Biochemist: A phenylalanine sits in the middle of this site, on a helix of a SigE family RNA polymerase sigma factor from Actinomycetes. Our binder is a nanobody, numbered sequentially rather than by an antibody scheme.

The target sequence is: MTSRDLDFSEYFAARVQRFRRLAFAMCGDWHAAEDLVQAMFVQLYRRWRRVRPDTVDAYARRILLNGFLSGRRTAGREQVTAEPPERPARPAYDSHERLDLERVLGTLTPRQRAMVVLRFLEDLPVTEVAGLLGVAEGTVKSQTARGVEALRAVLPAPKTPKTPKTSKTREC

The starting nanobody is: QVQLQESGGGLVQAGGSLRLSCAVSGISLRDAAMYWYRQAPGKQRELVAIIILLILTKYADSAKGRFTISRDNTKNTVYLQMDNLKPEDTAVYYCNAKVKDTGYWGQGTQVTVSS

Structure prediction before any mutation:
């Protein structure tokens, strides 16, 4: 057992829930999301000695995205075993917010959904999302703008706790 | 609330075997890196084995070829099969889970190997 094995285990622990959430936001299905995340970490481990710490998150996201976008071609794989499925007894208001977001994301094409998820769950800049998906920056801007408008139409308007301004003012 | 409970320790003669169990509640094994550590009297705690899903199983040099870490997701339990035990394997064995930046420890189970 090497220090790189321990480093990988710590990276896994630090990131798996975030990547699972990202995968679920894209897939909409916990079985598919779990399979996607496991396949990504397997591939990441195989190359672990070559991946630089400052680029590992970007590399992992690229693996996950490529697997998601190509997953329809070879879906028959892993045991379709029922994971401990769900937590049916979630708090109502928490479940309500998650369900509304999942519905809106489900109306997007797979590529649109990936763009929105990368921009808003991962806070990636447009240039990076464009590079990850192999599309023009203008495409990312237009597709995420459409996704944002759809989300705003479904979600309650949040109170803006700061930024007042007694006049209508700044355009930013 | 996260809890880890080890069991399966005991007294065994050199050359014998034991199977340790770590029952986990409050988190899913899918979310954690799982470890076995041990601490012999007067020594620092040392890492014995690592398991993550089906991705990684690794062992300290002292455990390779004799110890096997495994898991059962339906029971949310991690195991350490210890074969060909030696007196120097005598220690308290601890299960450890790391989730994000937080580590959780069990109370430990004593393994004593007599010569």
């Amino acid at each position: 057992m090497t220090s790189r094995d321990l480093d990988f285990s710590e990276y896994f622990a630090a990131r798996v829930q975030r990547f699972r959430r990202l995968a679920f936001a894209m897939c909409g299905d916990w079985h598919a999301a779990e399979d996607l995340v496991q396949a990504m970490f397997v591939q990441l481990y195989r190359r672990w000695r070559r991946v630089r710490p400052d680029t590992v998150d970007a590399y992992a996201r690229r693996i996950l995205l490529n697997g998601f976008l190509s997953g329809r071609r070879t879906a028959g794989r892993e045991q379709v075993t029922a994971e401990p499925p769900e937590r049916p007894a979630r708090p109502a208001y928490d479940s309500h917010e998650r369900l509304d977001l999942e519905r809106v994301l489900g109306t997007l094409t797979p590529r649109q959904r990936a763009m929105v998820v990368l921009r808003f769950l991962e806070d990636l800049p447009v240039t990076e999302v464009a590079g990850l998906l192999g599309v023009a920056e203008g495409t990312v801007k237009s597709q995420t703008a459409r996704g944002v408008e759809a989300l705003r139409a479904v979600l309650p308007a949040p109170k803006t706790p700061k930024t007042p301004k007694t006049s209508k003012t700044r355009e930013c | 609330q996260v809890q880890l409970q080890e069991s399966g320790g005991g007294l065994v003669q050199a050359g014998g075997s034991l199977r340790l169990s770590c029952a986990v509640s409050g988190i899913s094994l899918r979310d954690a890196a799982m470890y076995w550590y041990r601490q012999a009297p007067g020594k620092q705690r040392e890492l014995v084995a690592i398991i993550i899903l089906l991705i990684l199983t690794k062992y300290a040099d002292s455990a390779k070829g004799r110890f096997t870490i495994s898991r059962d997701n339906t029971k949310n339990t991690v195991y350490l099969q210890m074969d060909n035990l030696k007196p120097e394997d005598t220690a308290v064995y601890y299960c450890n889970a790391k989730v994000k930046d937080t580590g959780y420890w069990g109370q430990g189970t004593q393994v004593t190997v007599s010569s």

How do they meet?

Structural biologist: That residue, target Phe12, lies with Phe8, Phe41, Val42 and Tyr45 in a hydrophobic patch covered by the nanobody's CDR2. CDR1 reaches target Ser9, Gln17 and Arg20, and CDR3 meets Ala13. All structures and outcomes here are computed, with no experiment to confirm them. Each variant is built on, and compared with, the best design so far, the incumbent.

Biochemist: What does D31L/K58N do?

Structural biologist: It is predicted to bind far worse, with no reliable pose. In CDR1, Asp31 forms a salt bridge with target Arg20, which leucine cannot do. In CDR2, Lys58 lies against target Met1 and Asp5, and asparagine is shorter and uncharged. Either loss could matter.

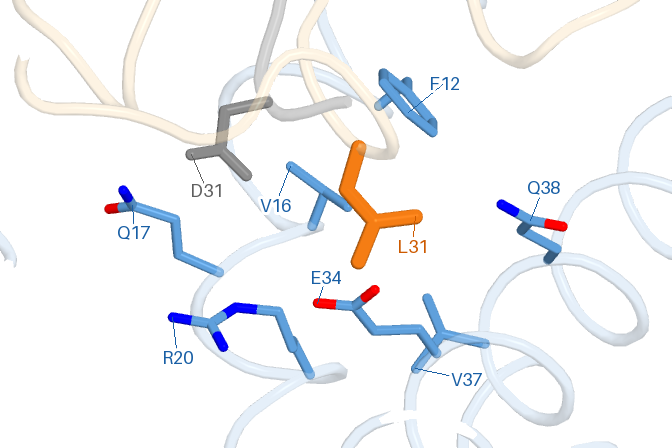
D31L near target Gln17 and Arg20, with the old side chain gray, the new one orange and target residues blue. Here and below, any dashes link polar atoms that lie close in one sampled model; the text counts only contacts that most of the models share.

Biochemist: And R30Y/A32F/I52H/K58Y?

Structural biologist: The calculation strongly disfavors it and settles on no placement. CDR2's Ile52 normally nestles against target Phe8, Ser9 and Phe12, where polar histidine may fit poorly. But rings also replace Arg30, which meets target Glu34, the small Ala32 and Lys58, so the cause is unresolved.

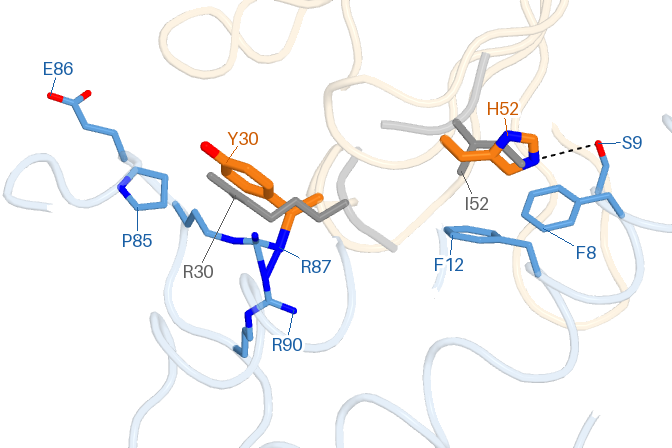
R30Y and I52H, with target Phe8, Ser9, Phe12 and Arg87.

Biochemist: How about A32K/Y35H/I52F/L56Y?

Structural biologist: Predicted binding is much weaker, and the pose is uncertain. In the incumbent, CDR1's Tyr35 rests on target Leu6 and hydrogen-bonds to Ser9. Histidine offers less surface there, while larger side chains at 32, 52 and 56 may crowd the hydrophobic patch.

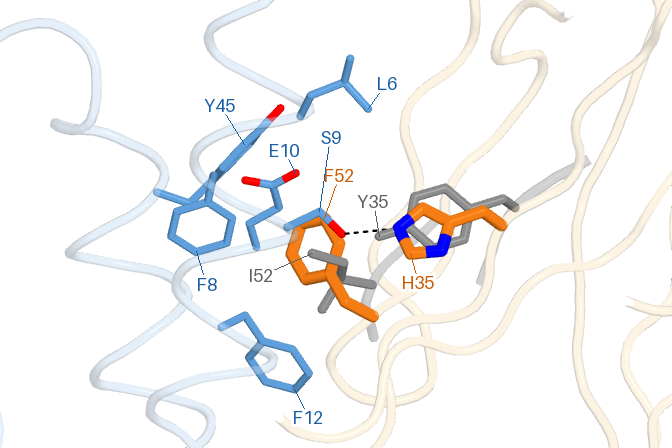
I52F and Y35H, with target Leu6, Phe8, Ser9 and Phe12.

Biochemist: What happens with L54F/K100Y?

Structural biologist: It is predicted to bind far more tightly and becomes the incumbent. CDR3's Tyr100 keeps the lysine's backbone hydrogen bond to target Ala13, while adding contact with Ala14 and a hydrogen bond to Gln17. Phe54, like the leucine before it, only grazes target Gln38, but its CDR2 neighbors shift: Leu53 gains target Gln38, Leu56 gains Phe8 and Val42, and Ile55 loses Phe41. Either substitution could be responsible.

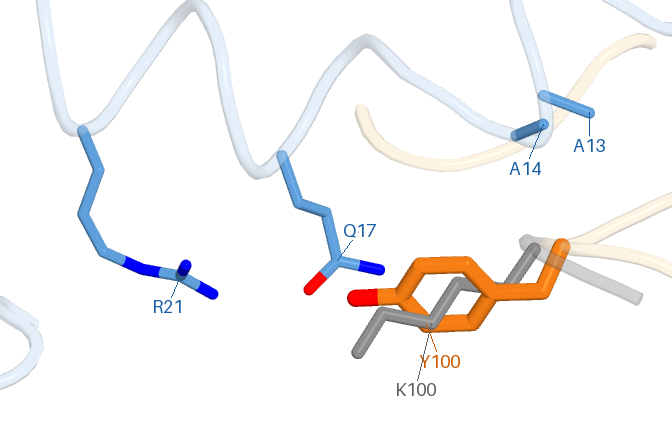
K100Y beside target Ala13, Ala14 and Gln17.

Biochemist: From there, I52R/L56Y?

Structural biologist: Far worse binding is predicted, without a dependable pose. Arginine would bring a charge against target Phe8 and Phe12, and tyrosine a bulky ring where Leu56 meets target Phe8 and Val42. Both plausibly disrupt the hydrophobic fit.

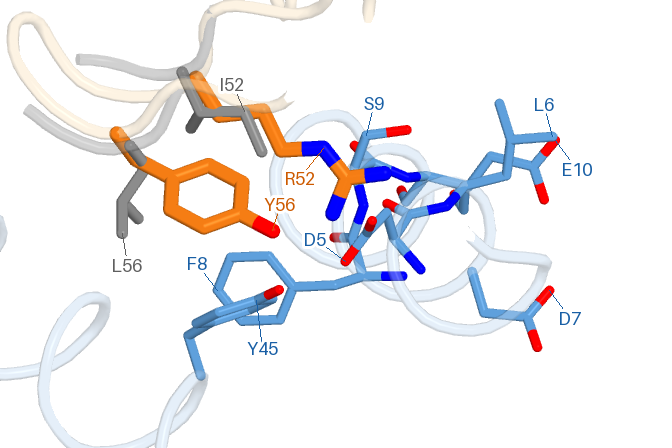
I52R and L56Y laid onto the earlier design's pose, near target Phe8, Ser9 and Tyr45.

Biochemist: What about L56I/V99K?

Structural biologist: It is heavily disfavored by the calculation. Yet Ile56 still touches target Phe8 and Val42 and adds Tyr45, while CDR3's Lys99 skims target Ala13 and Gln17 just as valine does. Asp31 even gains a hydrogen bond to that glutamine. The contacts don't explain the drop.

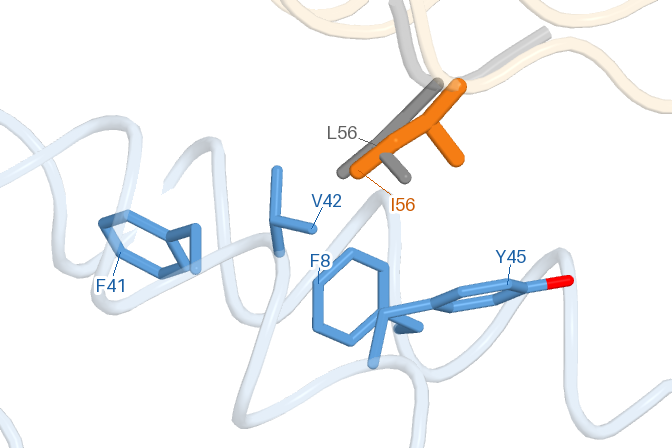
L56I among target Phe8, Phe41, Val42 and Tyr45.

Biochemist: And D31E/Y35T?

Structural biologist: This variant is predicted to bind much more weakly, and no convincing complex emerges. Glutamate preserves the charge facing target Arg20, whereas threonine is probably too short to replace Tyr35 against target Leu6 and Ser9. That makes Y35T my suspect.

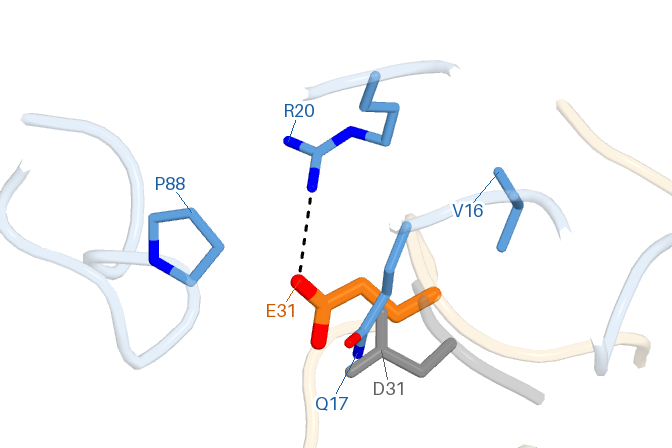
D31E near target Val16, Gln17 and Arg20.

Biochemist: How does D31G/A32L/F54Y/L56N fare?

Structural biologist: The calculation disfavors it by a wide margin, leaving its placement unclear. Glycine removes the acid that pairs with target Arg20, and asparagine puts a polar amide where Leu56 meets target Phe8 and Val42. The enlargements at 32 and 54 cannot be judged separately.

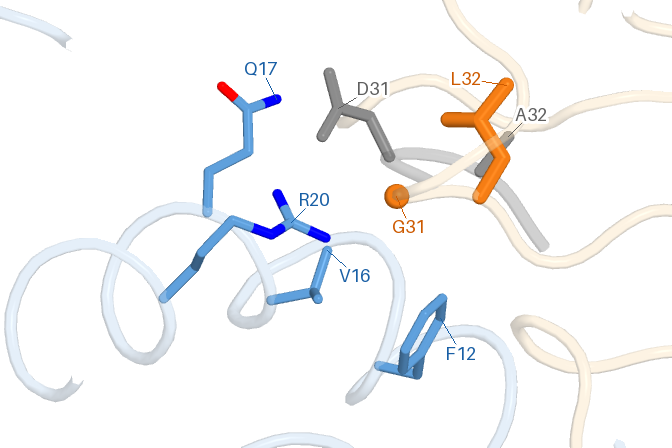
D31G and A32L laid onto the earlier design's pose, near target Phe12, Gln17 and Arg20.

Biochemist: What of I52L/K58R?

Structural biologist: Predicted binding is about the same, so the incumbent stays. Leu52 covers target Phe8, Ser9 and Phe12 as isoleucine does. Arg58 keeps the incumbent lysine's hydrogen bond to target Tyr45 and adds a salt bridge with Asp5, while Leu56 trades target Phe8 for Phe41. Similar chemistry seems tolerated, but the added salt bridge brings no net gain.

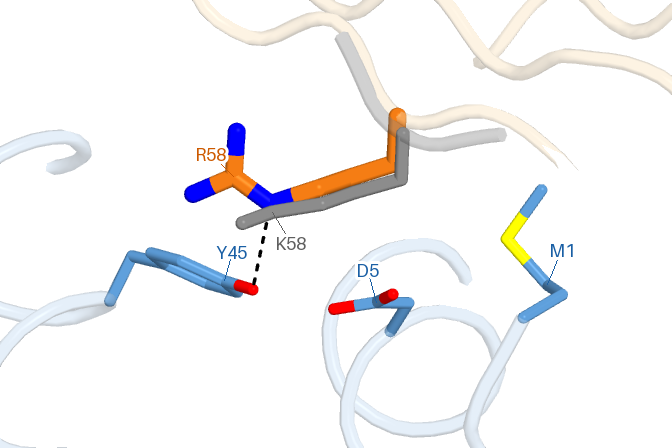
K58R with target Met1, Asp5 and Tyr45.

Biochemist: Next, A32H/A33V/L53T/Y100G?

Structural biologist: It is predicted to bind far worse, with no trustworthy pose. Ala32 and Ala33 sit by target Phe12 and Ser9 respectively, where larger residues may not fit. Leu53's contacts with target Phe12 and Gln38, and Tyr100's with Gln17, are also at stake, so no single substitution can be blamed.

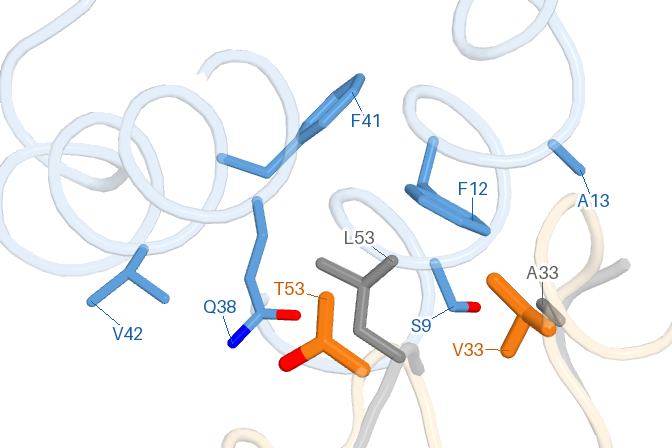
L53T and A33V laid onto the earlier design's pose, near target Ser9, Phe12 and Gln38.

Biochemist: What does D31K/L53I give?

Structural biologist: Weaker predicted binding. Lys31 still touches target Gln17, but the salt bridge with Arg20 gives way to adjacent positive charges, and nanobody Arg30 loses its backbone hydrogen bond to that arginine. Ile53 keeps leucine's contacts, so charge repulsion is the likelier explanation.

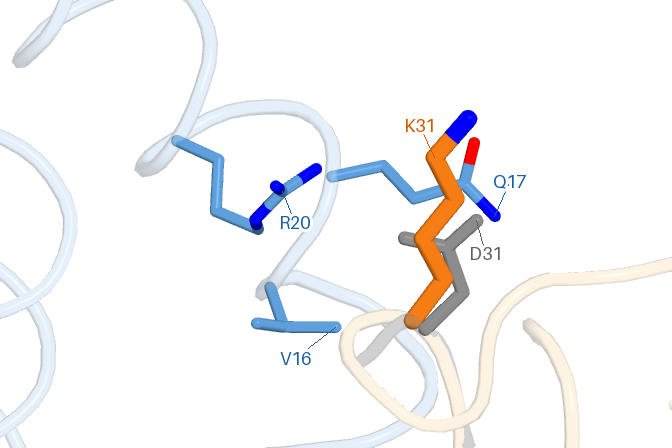
D31K beside target Val16, Gln17 and Arg20.

Biochemist: And F54R/Y100N?

Structural biologist: The calculation strongly disfavors the pair and cannot place the nanobody reliably. Arginine introduces a charge into CDR2's hydrophobic stretch near target Gln38, and asparagine lacks the ring that lies along target Ala14 and Gln17. Their effects can't be separated here.

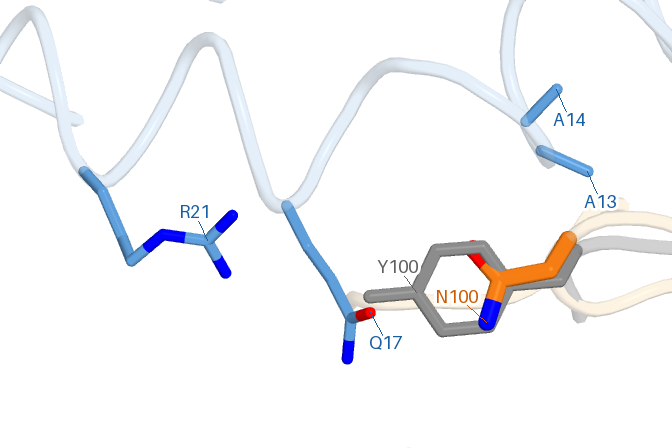
Y100N with target Ala13, Ala14 and Gln17.

Biochemist: How about A33G/Y35L/L53F/K58L?

Structural biologist: Much weaker binding is predicted, and the pose is unresolved. The leucines cannot make Tyr35's hydrogen bond to target Ser9 or Lys58's to target Tyr45. Glycine removes a methyl group beside that serine, and Phe53 adds bulk near target Phe12. Any of these may contribute.

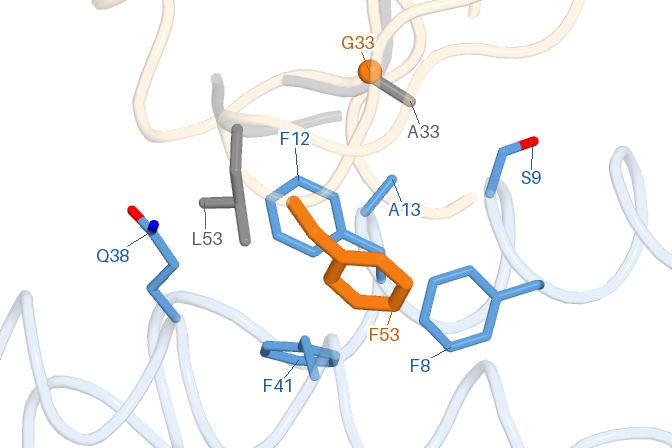
L53F and A33G laid onto the earlier design's pose, near target Ser9, Phe12 and Gln38.

Biochemist: And A33N/L53A/Y59L/Y100D?

Structural biologist: It is predicted to bind far more weakly, again without a credible pose. Asn33 may crowd target Ser9, and the side chains at 53 and 100 shrink. CDR2's Tyr59 bonds to target Met1 through its backbone, which leucine could also do in principle, so its role is unclear.

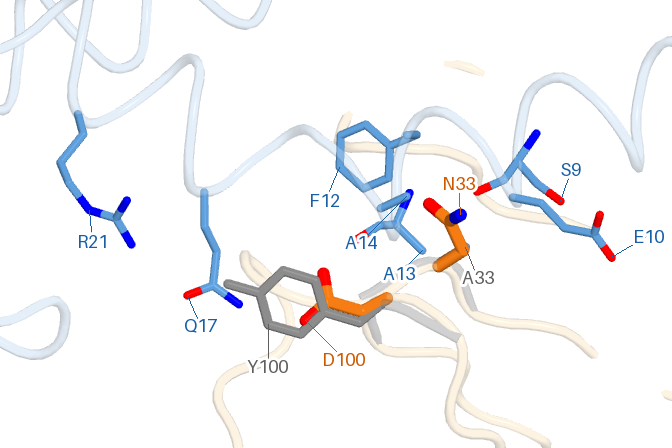
Y100D and A33N laid onto the earlier design's pose, near target Ser9, Ala13 and Gln17.

Biochemist: What happens with Y35H/Y100N?

Structural biologist: This one is predicted to bind worse. His35 keeps the hydrogen bond to target Ser9 but loses the packing against it and Leu6. Asn100 keeps the backbone bond to target Ala13 but lets go of Ala14 and Gln17. Those surviving bonds seem insufficient by themselves. Since F54R/Y100N fares far worse, suspicion in that pair shifts toward Arg54.

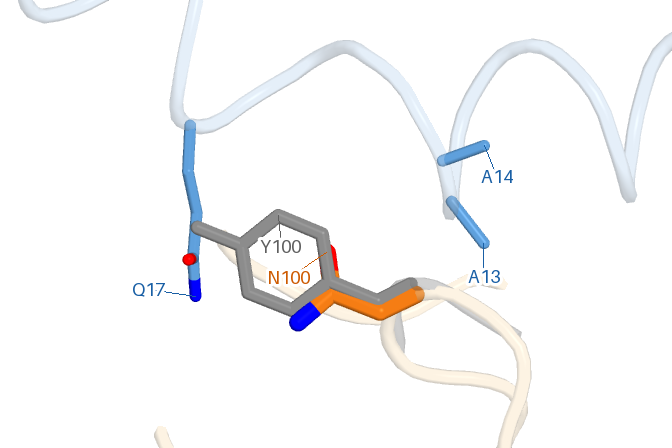
Y100N near target Ala13, Ala14 and Gln17, with the old binder laid onto the new pose.

Biochemist: And D31E/Y100L?

Structural biologist: Predicted binding is essentially unchanged, and the incumbent stands. Glu31 maintains the salt bridge with target Arg20, although nanobody Arg30 loses its backbone bond to that residue and brings its own charge close. Leu100 retains the backbone bond to target Ala13 and touches Gln17 without hydrogen-bonding to it. Tyr100 thus looks replaceable, and the tolerance of Glu31 supports my earlier suspicion of Y35T.

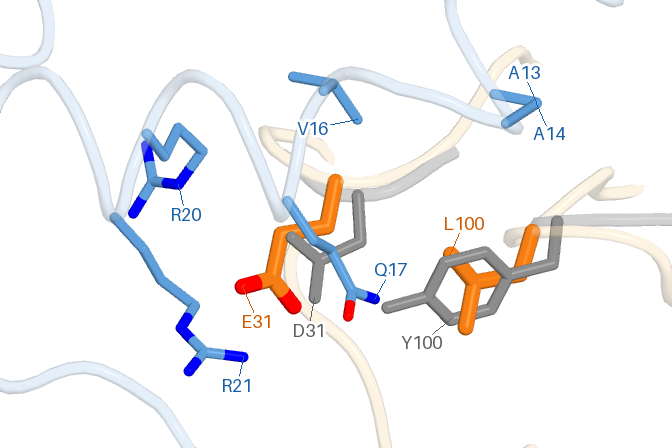
Y100L and D31E, with target Ala13, Gln17 and Arg20.

Biochemist: What about L53P/V99A/Y100G/G103R?

Structural biologist: It is predicted to bind better and becomes the incumbent. CDR3's Arg103 forms a salt bridge with target Glu10, where glycine has no lasting contact, while nanobody Lys98 loses its own bridge to that acid. Gly100 keeps just the backbone bond to target Ala13, which Ala99 only brushes. Pro53 withdraws from the target, but Ile55 gains contact with target Phe8 and Phe12, and Phe54 with Gln38. The new charge pair or a reshaped CDR2 could explain the gain; neither is isolated.

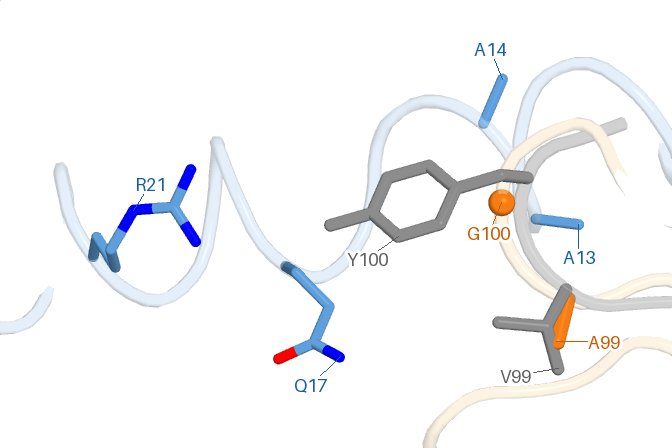
Y100G and V99A near target Ala13, Ala14 and Gln17.

Biochemist: And L56F/K58E/Y59W/D101L?

Structural biologist: The calculation disfavors it sharply and finds no reliable pose. Glu58 would face target Asp5 with a like charge, and Phe56 may be too large for leucine's place against target Phe8 and Tyr45. Tyr59 binds through its backbone and CDR3's Asp101 hardly reaches target Ala14, so those substitutions are harder to interpret.

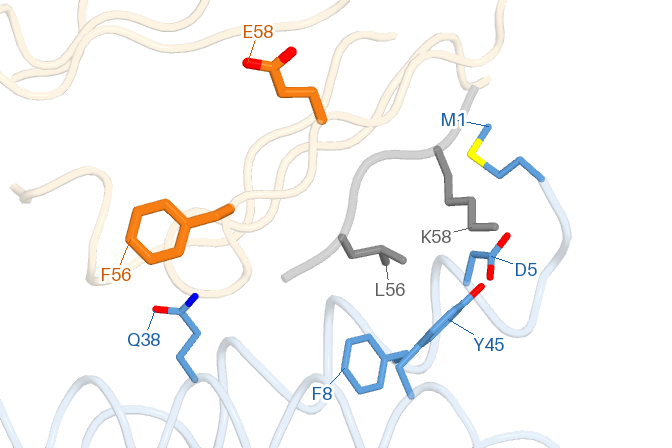
L56F and K58E laid onto the earlier design's pose, near target Asp5, Phe8 and Tyr45.

Biochemist: Which design is best overall?

Structural biologist: The one carrying L53P/L54F/V99A/K100G/G103R relative to the start. It is predicted to bind far better than the starting nanobody, though confidence in its modelled interface is only moderate.

Its sequence is: QVQLQESGGGLVQAGGSLRLSCAVSGISLRDAAMYWYRQAPGKQRELVAIIIPFILTKYADSAKGRFTISRDNTKNTVYLQMDNLKPEDTAVYYCNAKAGDTRYWGQGTQVTVSS

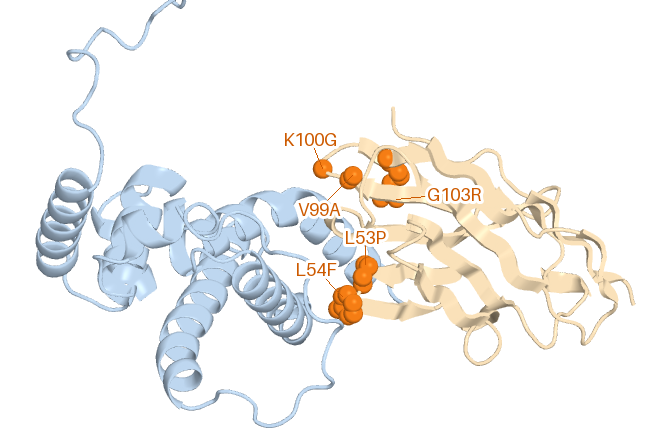
The final complex, with the target pale blue, the binder pale orange and side chains that differ from the start as orange spheres.

Biochemist: So what does this target want from a binder?

Structural biologist: The predictions favor aliphatic CDR2 side chains over the target's Phe8, Phe12, Phe41, Val42 and Tyr45: isoleucine or leucine at 52, the never-varied Ile55, and Leu56. Phe54 adjoins them at target Gln38. Around that core they favor Tyr35 against target Leu6 and Ser9, an acid at 31 for target Arg20, and lysine or arginine at 58 near target Asp5. The best design also pairs Arg103 with target Glu10. At 100, the constant feature is the backbone bond to target Ala13, and tyrosine, leucine or glycine can serve in the right company.

They disfavor variants that put rings or charge at 52, enlarge the alanines at 32 and 33, replace Tyr35 or Leu56, or lose the charge at 31 or 58. Because substitutions always come in groups here, each of these preferences remains an inference.